# Replacements in a minibinder against ribosomal protein L7ae

The target was 50S ribosomal protein L7ae from a candidate division KSB1 bacterium.

Target sequence: MLPENILPLLGLARRAGKIVIGHDAVRRVVREHGREILLIFAEDVAAAARRRVLYGATDVRQLTAATKQEWGNYWGRPEVGVFAVTDKNFAQGIFDKAGTAQDG

Starting binder sequence: SSEEFREMEELLDKLVEMFQKAGDGDEEGFKQVFQYYKYVKRELKRLAKELKGDEEALKEIRQFEEELKALKGMINKRYYNFIKKKKKKKKQ

This is the structural model for those sequences.
Amino acid sequence: MLPENILPLLGLARRAGKIVIGHDAVRRVVREHGREILLIFAEDVAAAARRRVLYGATDVRQLTAATKQEWGNYWGRPEVGVFAVTDKNFAQGIFDKAGTAQDG
Amino acid sequence: SSEEFREMEELLDKLVEMFQKAGDGDEEGFKQVFQYYKYVKRELKRLAKELKGDEEALKEIRQFEEELKALKGMINKRYYNFIKKKKKKKKQ
Repeated sequence: MLPENILPLLGLARRAGKIVIGHDAVRRVVREHGREILLIFAEDVAAAARRRVLYGATDVRQLTAATKQEWGNYWGRPEVGVFAVTDKNFAQGIFDKAGTAQDG
Repeated sequence: SSEEFREMEELLDKLVEMFQKAGDGDEEGFKQVFQYYKYVKRELKRLAKELKGDEEALKEIRQFEEELKALKGMINKRYYNFIKKKKKKKKQ
């Protein structure tokens, strides 16, 4: 299920041109920007694929939520196993928002 | 109302662009972002009033409102951090 509390911030990050989608593109960004990005993995991404994206990285903020199909629908692709928020402000805002569970 | 939603998308895109540039380091940038935020908020209220009774259109309006609310929170946080750093530098 899509994490509804962060979707407005993801929409803003997309407007800013700060969303990178897919394993190969995300791997390049992790190498270049490490500490200022946020990675979002689908719940059903293969463990080996997750490890390949994170190879050589330290202290990269990450979240896991929803399925590859659900993220695919959201971004307009068949499936999305991982994407990145590449702006430090949106990345921090989304990460903070995901850490504050709201019941109401 | 398709044209009005496209216009609102453009306003929000511009506001996000201004927000990103405000962090490049002066208080004037933040003032401009706050002023444009107020303009966009006013235009969204006007659109909501025009579309009163159209539940499908109001659903779209609520999505714009949620993005604008989230952005306002980010603007406030960045401005607070900017002022805090400015005060810390004066103490050093």

All structures and effects on binding were computed rather than measured.

## Round 1: D13E/M74H

D13E/M74H was predicted to be a large regression from the starting design, which remained the current lead. Binder D13 had formed a salt bridge with target R15, whereas the longer E13 only grazed R15 and A16. Binder M74 had rested against target L9, N89 and F90; the more polar H74 instead hydrogen-bonded to the N89 backbone and lay against Q92 and G93. The pose shifted, and despite new contacts elsewhere, binder V16 left target R15 and A16. Either replacement could have been responsible.

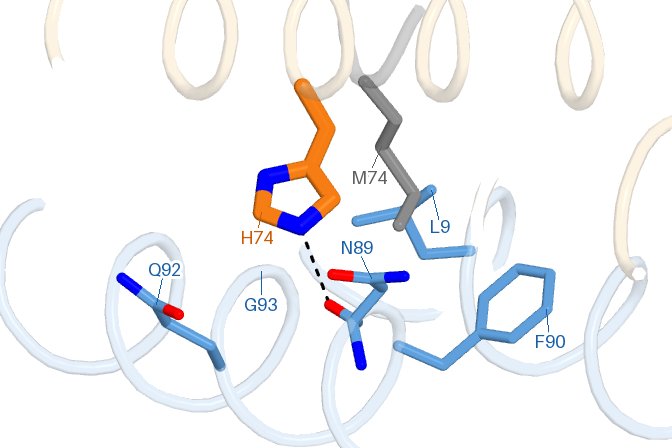
M74H near target L9, N89, F90, Q92 and G93, with the old side chain gray, the new one orange and target residues blue. Dashes in these pictures mark polar contacts in a single prediction; the text counts only contacts that most of the models share.

## Round 2: E67D/A70Q

Once E67D/A70Q was made, the predicted interaction was severely undermined, and the pair was dropped. Binder E67 had contacted target P8 and L12 while pairing with R15, and binder A70 had sat against target L9. The variant could not be placed reliably, so its contacts were unknown. Aspartate may have been too short, or glutamine too bulky.

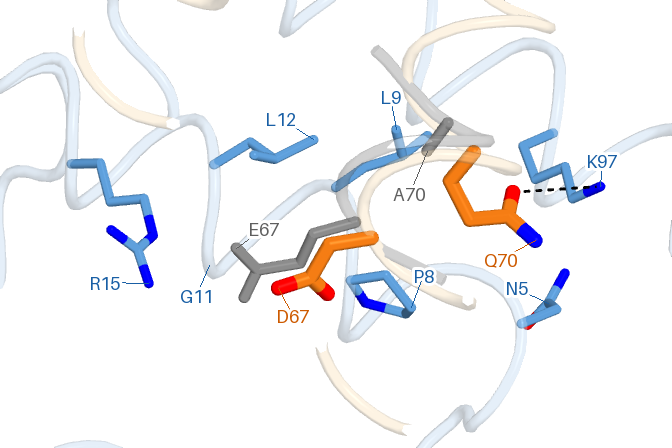
E67D/A70Q with nearby target residues, including P8, L9, L12 and R15.

## Round 3: V16P/E66D

V16P/E66D was computed to be worse than the current lead and was not kept. Binder V16 had touched target R15 and A16, whereas P16 met L12, A16 and F90. Binder D66 retained the contact with target P8, but binder Q20 moved from target A16 to D87. Proline lacks the backbone hydrogen-bond donor that a helix uses, and may have distorted helix 1.

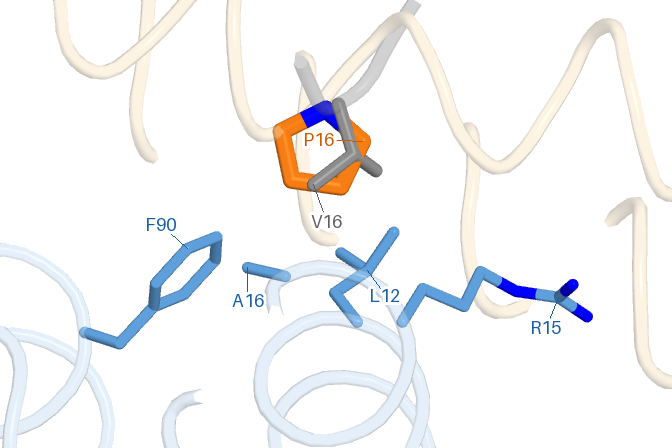
V16P beside target L12, R15, A16 and F90.

## Round 4: F64T/K77N

The F64T/K77N variant was predicted to bind far more weakly than the current lead and was discarded. Binder F64 had only brushed target R15, while K77 had formed a salt bridge with target D96. Neither new residue held a lasting contact, and binder V16 and Q20 both left target A16. Threonine and asparagine favor helices poorly, so a less stable helix 3 may have unsettled the wider interface.

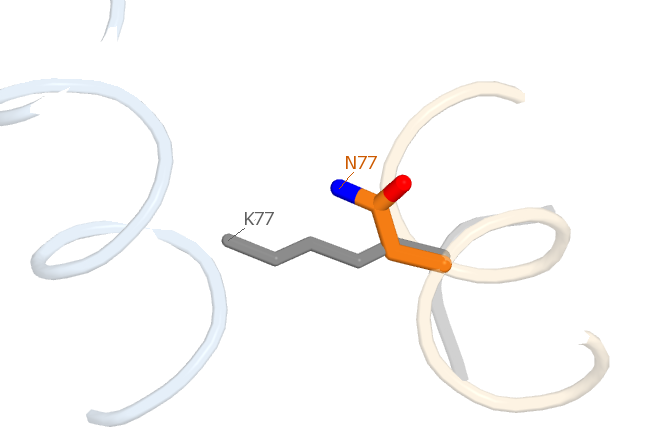
K77N, with the old binder laid onto the new pose and no target residue near enough to draw.

## Round 5: E67Q/M74I

E67Q/M74I reduced predicted binding, and the current lead stood. Binder Q67 stayed against target P8 and L12 but, being uncharged, lost the salt bridge to R15. Binder I74 kept target L9 and F90 while giving up N89. The missing charge was a plausible cause, although the β-branched isoleucine may also have fitted poorly.

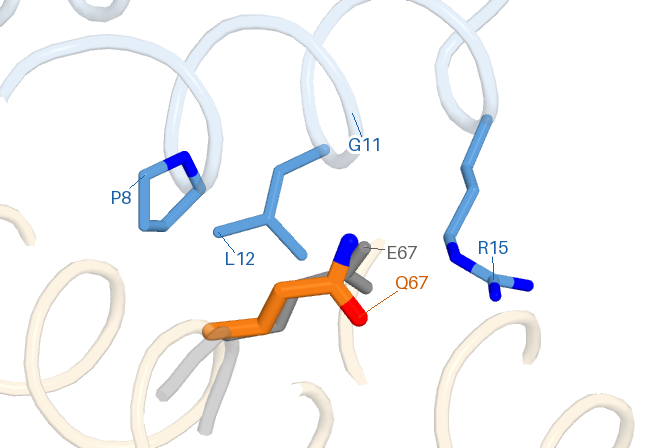
E67Q with target P8, G11, L12 and R15.

## Round 6: E67D/R78S

Introduced into the binder, E67D/R78S was a large setback for predicted binding and was set aside. Binder D67 kept target L12 but lost P8 and the R15 salt bridge, suggesting that charge without glutamate's reach was insufficient. Binder S78 scarcely reached target N89, against which R78 had rested. Binder L12 and V16 also lost target R15, while binder D24 gained a salt bridge to target K88.

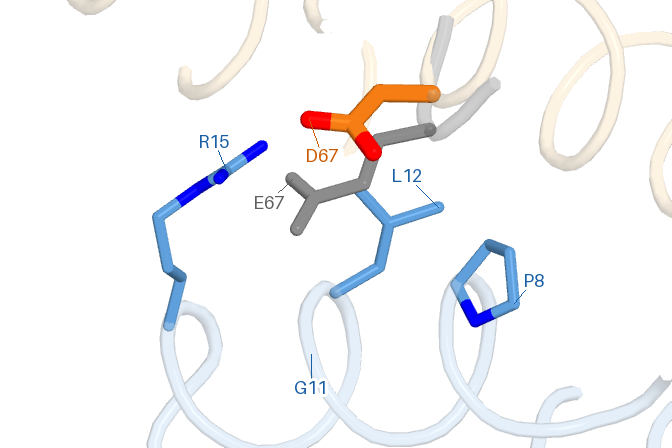
E67D with target P8, G11, L12 and R15.

## Round 7: F19I/K77L

F19I/K77L was modelled as a steep regression from the current lead and went no further. Binder F19 had lain against target N89 and F90, and binder K77 had paired with target D96. No dependable arrangement of the complex emerged. Removing the aromatic ring may have left a hydrophobic gap, but the replacements were not tested separately.

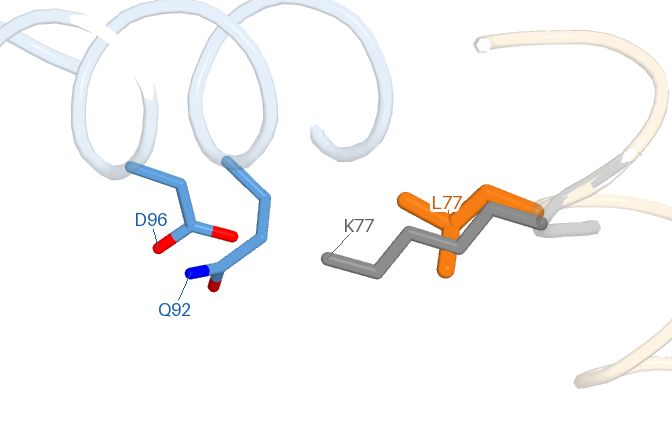
K77L near target Q92 and D96, with the variant laid onto the earlier design's pose.

## Round 8: L12A/L71R

With L12A/L71R in place, the computed interaction was greatly weakened, and the pair was rejected. Binder L12 had leaned on target R15, and binder L71 on target L12. The variant's position on the target was uncertain. Alanine removed nonpolar bulk and arginine put a charge where two leucines had met, either of which could have disrupted packing.

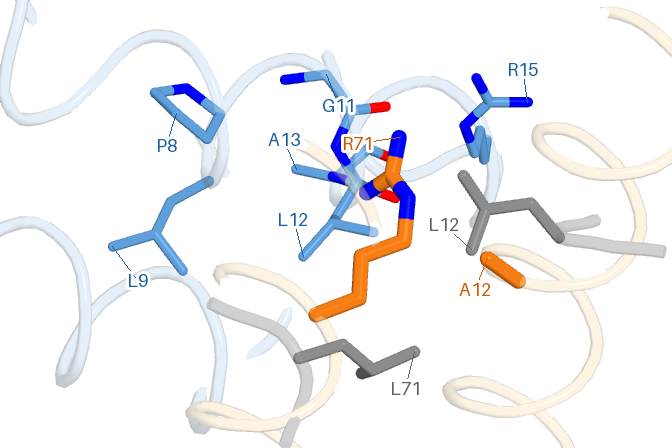
L12A/L71R laid onto the earlier design's pose, near target residues including L9, L12 and R15.

## Round 9: E50K/R78N

E50K/R78N was computed to be about equivalent to the current lead, which was retained. Binder position 50, in helix 2, had no persistent target contact with either charge. Binder N78 only skimmed target N89, suggesting that the closer contact made by arginine contributed little.

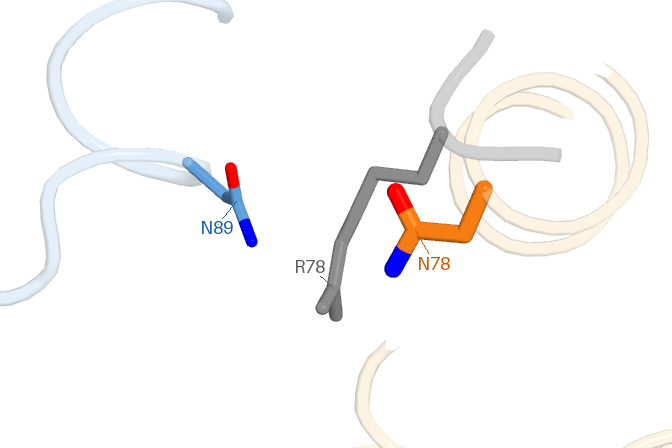
R78N beside target N89.

## Round 10: E9A/K77E

The E9A/K77E variant was expected to bind about as well as the current lead and was not adopted. The salt bridges from binder E9 to target R15 and from binder K77 to target D96 both disappeared, and binder F19 lost target F90. These bridges appeared dispensable, perhaps because pairing charges costs favorable interactions with water. Loss of the D96 bridge alone was therefore unlikely to explain rounds 4 and 7.

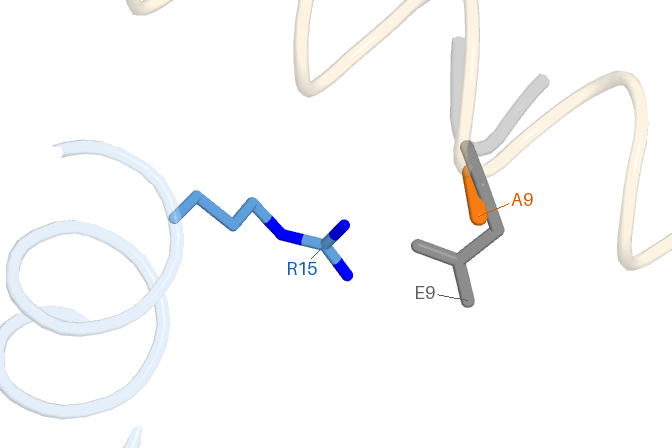
E9A beside target R15.

## Round 11: D13Y/R78I

D13Y/R78I lowered predicted binding and was not carried forward. Binder Y13 lay against target R15 without aspartate's salt bridge, while binder I78 maintained contact with target N89. Binder V16 lost target R15, and binder Q20 lost target A16. Since position 78 had tolerated asparagine, the bulky, uncharged tyrosine was the likelier cause.

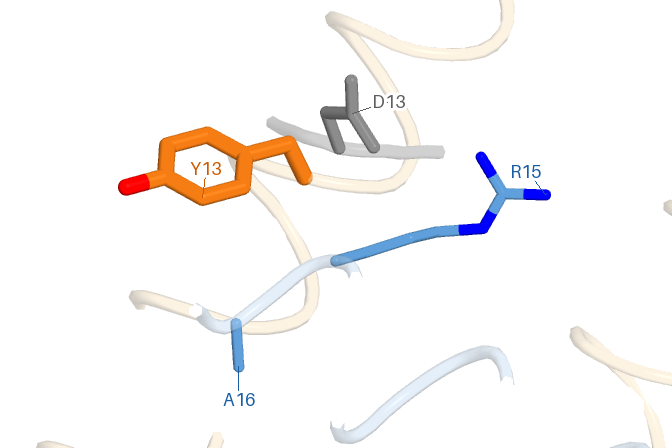
D13Y with target R15 and A16.

## Round 12: E66A/R78K

In this binder, E66A/R78K was an improvement for predicted binding, and the variant became the current lead. Binder A66 sat against target P8, as glutamate had, whereas binder K78 gave up the contact with target N89. These contacts did not explain the gain. Small, helix-favoring alanine may have suited the nonpolar proline ring better than an acid, but neither replacement was isolated.

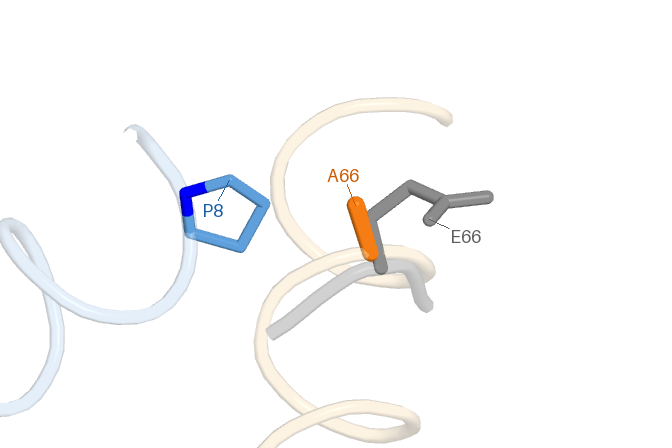
E66A beside target P8.

## Round 13: E9D/M74L

E9D/M74L was a predicted improvement on the current lead and was carried forward alongside E66A/R78K. Binder D9 preserved the salt bridge to target R15 and added a backbone hydrogen bond with it. Binder L74 kept target L9 and F90 but released N89, which binder F19 contacted, as in the starting design. The hydrogen bond, leucine's fit against the hydrophobic pair, or both may have helped.

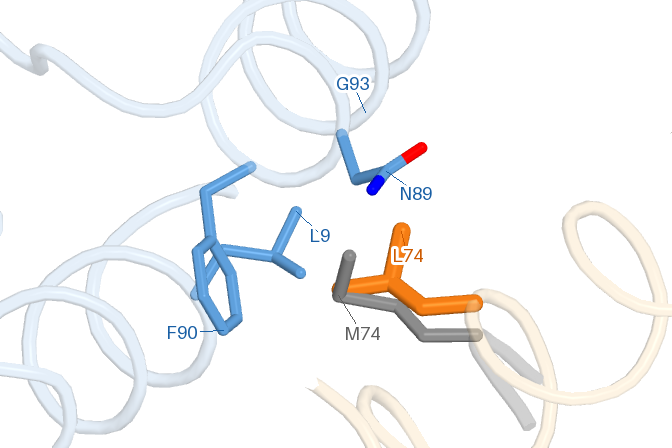
M74L among target L9, N89, F90 and G93.

## Round 14: Q20M/G29D

After Q20M/G29D was made, the modelled interaction was essentially preserved, and the current lead stayed. Binder M20 extended beyond glutamine's contact with target A16 to K18, D87 and F90. Binder position 29, in helix 2, held no stable target contact before or after. Covering more of the target brought no evident benefit.

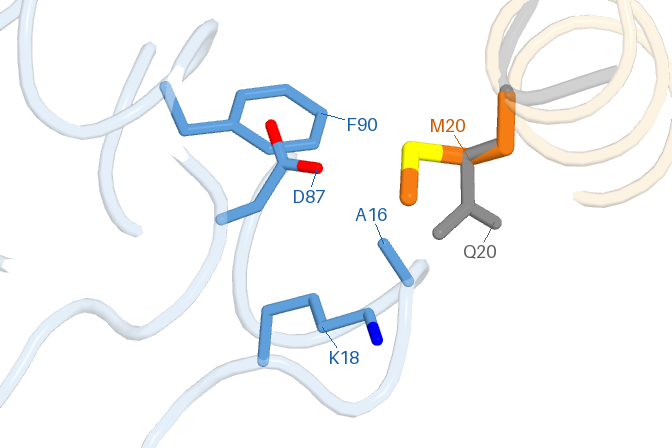
Q20M with target A16, K18, D87 and F90.

## Round 15: D24G/K90G

D24G/K90G was predicted to be roughly equivalent to the current lead and was not retained. Binder positions 24, in a loop, and 90, near the end of helix 3, did not consistently engage the target in either design, which probably explained their tolerance of glycine.

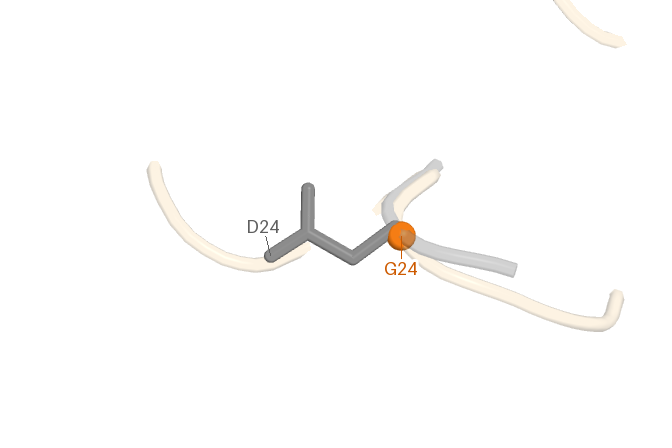
D24G, with no target residue close enough to draw.

## Round 16: D9Y/F19T

The D9Y/F19T variant was computed to bind much more weakly than the current lead and was discarded. Binder Y9 kept the backbone hydrogen bond to target R15 but exchanged the salt bridge for packing. Binder T19 no longer reached target N89 or F90, and binder V16 lost target R15 and A16. Because position 9 had tolerated losing its charge, removal of F19 seemed the likelier cause, though tyrosine's bulk could have contributed.

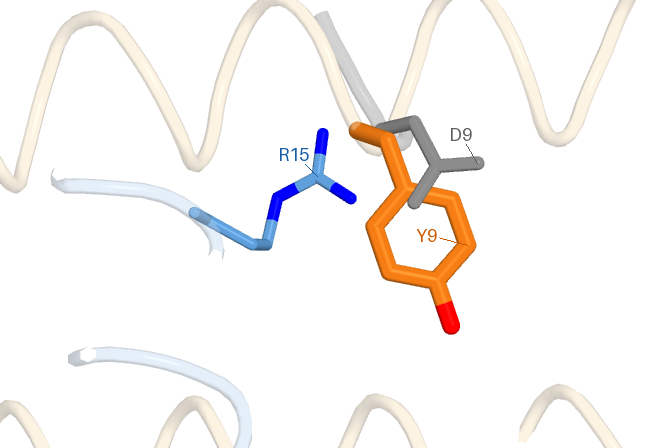
D9Y beside target R15.

## Round 17: S2K/F82A

S2K/F82A did little to predicted binding, leaving the current lead in place. Binder positions 2, in helix 1, and 82, in helix 3, lacked sustained target contacts in both designs. Binder Q20 gained a hydrogen bond to target D87 without apparent advantage.

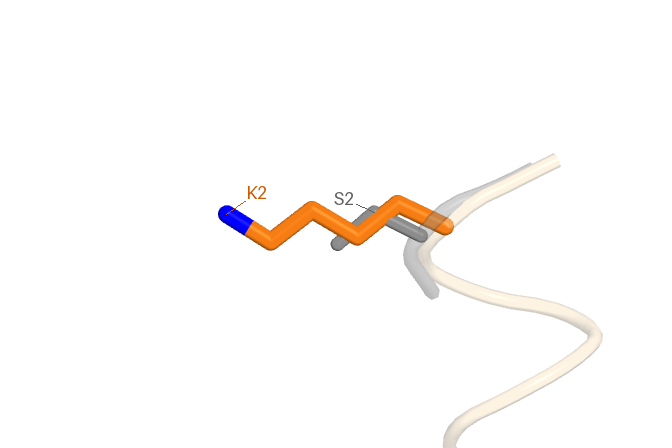
S2K, with no target residue within drawing range.

## Round 18: R46K/K91L

Introduced into the current lead, R46K/K91L was an approximately neutral change for predicted binding and was not kept. Neither binder position 46, in helix 2, nor 91, in helix 3, held on to the target before or after replacement, consistent with this indifference.

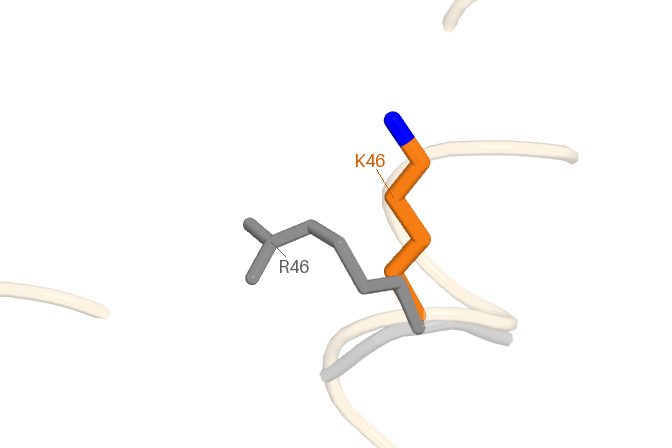
R46K, with no target residue near enough to show.

## Round 19: L12M/F82A

L12M/F82A gave essentially no predicted change from the current lead and was not adopted. Binder M12 lay against target R15 as leucine had, and binder position 82 again formed no lasting target contact. A similarly sized nonpolar side chain apparently sufficed beside the arginine.

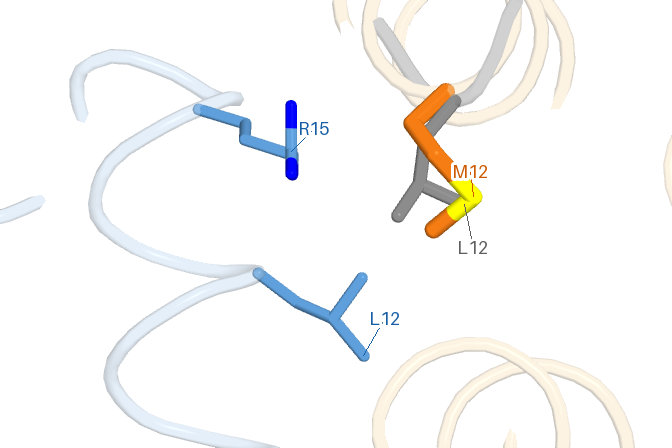
Binder L12M with target L12 and R15.

## Final design: E9D/E66A/M74L/R78K

The best design arose in round 13. It was predicted to bind better than the starting design, with a confidently modelled interface.

Final binder sequence: SSEEFREMDELLDKLVEMFQKAGDGDEEGFKQVFQYYKYVKRELKRLAKELKGDEEALKEIRQFEAELKALKGLINKKYYNFIKKKKKKKKQ

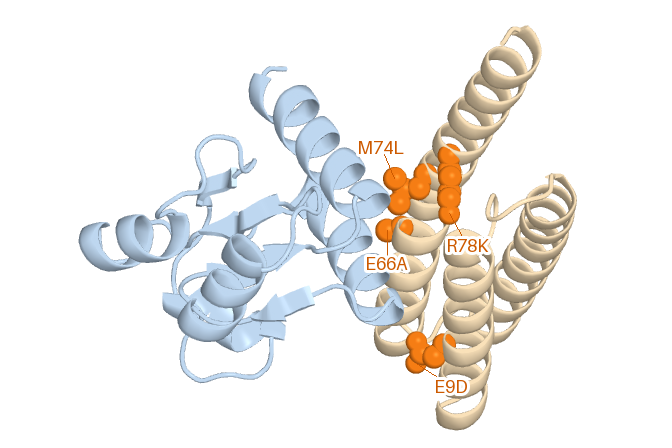
The final complex, with the target pale blue, the binder pale orange and side chains that differ from the start as orange spheres.

## What the predictions favored

Binder helices 1 and 3 carried the interface. Because replacements came in pairs, preferences at single positions remained inferences.

Around target R15, the predictions favored acids of particular lengths: glutamate at binder position 67 and aspartate at 13. Aspartate at binder position 9 belonged to an improving pair, although charge there appeared dispensable. Binder V16 and leucine or methionine at binder position 12 supplied the neighboring nonpolar contacts.

Across target P8, L9, L12 and F90, the predictions favored a hydrophobic binder face, with alanine at 66 and 70, leucine at 71 and 74, and phenylalanine at 19. Binder positions 20, 77 and 78 accepted some replacements, while pairs lying wholly outside the interface brought no gain.

The binder changes to avoid, each seen within a disfavored pair, were shortening or neutralizing E67, enlarging D13 or A70, shrinking L12, removing the F19 ring, placing arginine at 71 or histidine or isoleucine at 74, and introducing poor helix formers at 16, 64 or 77.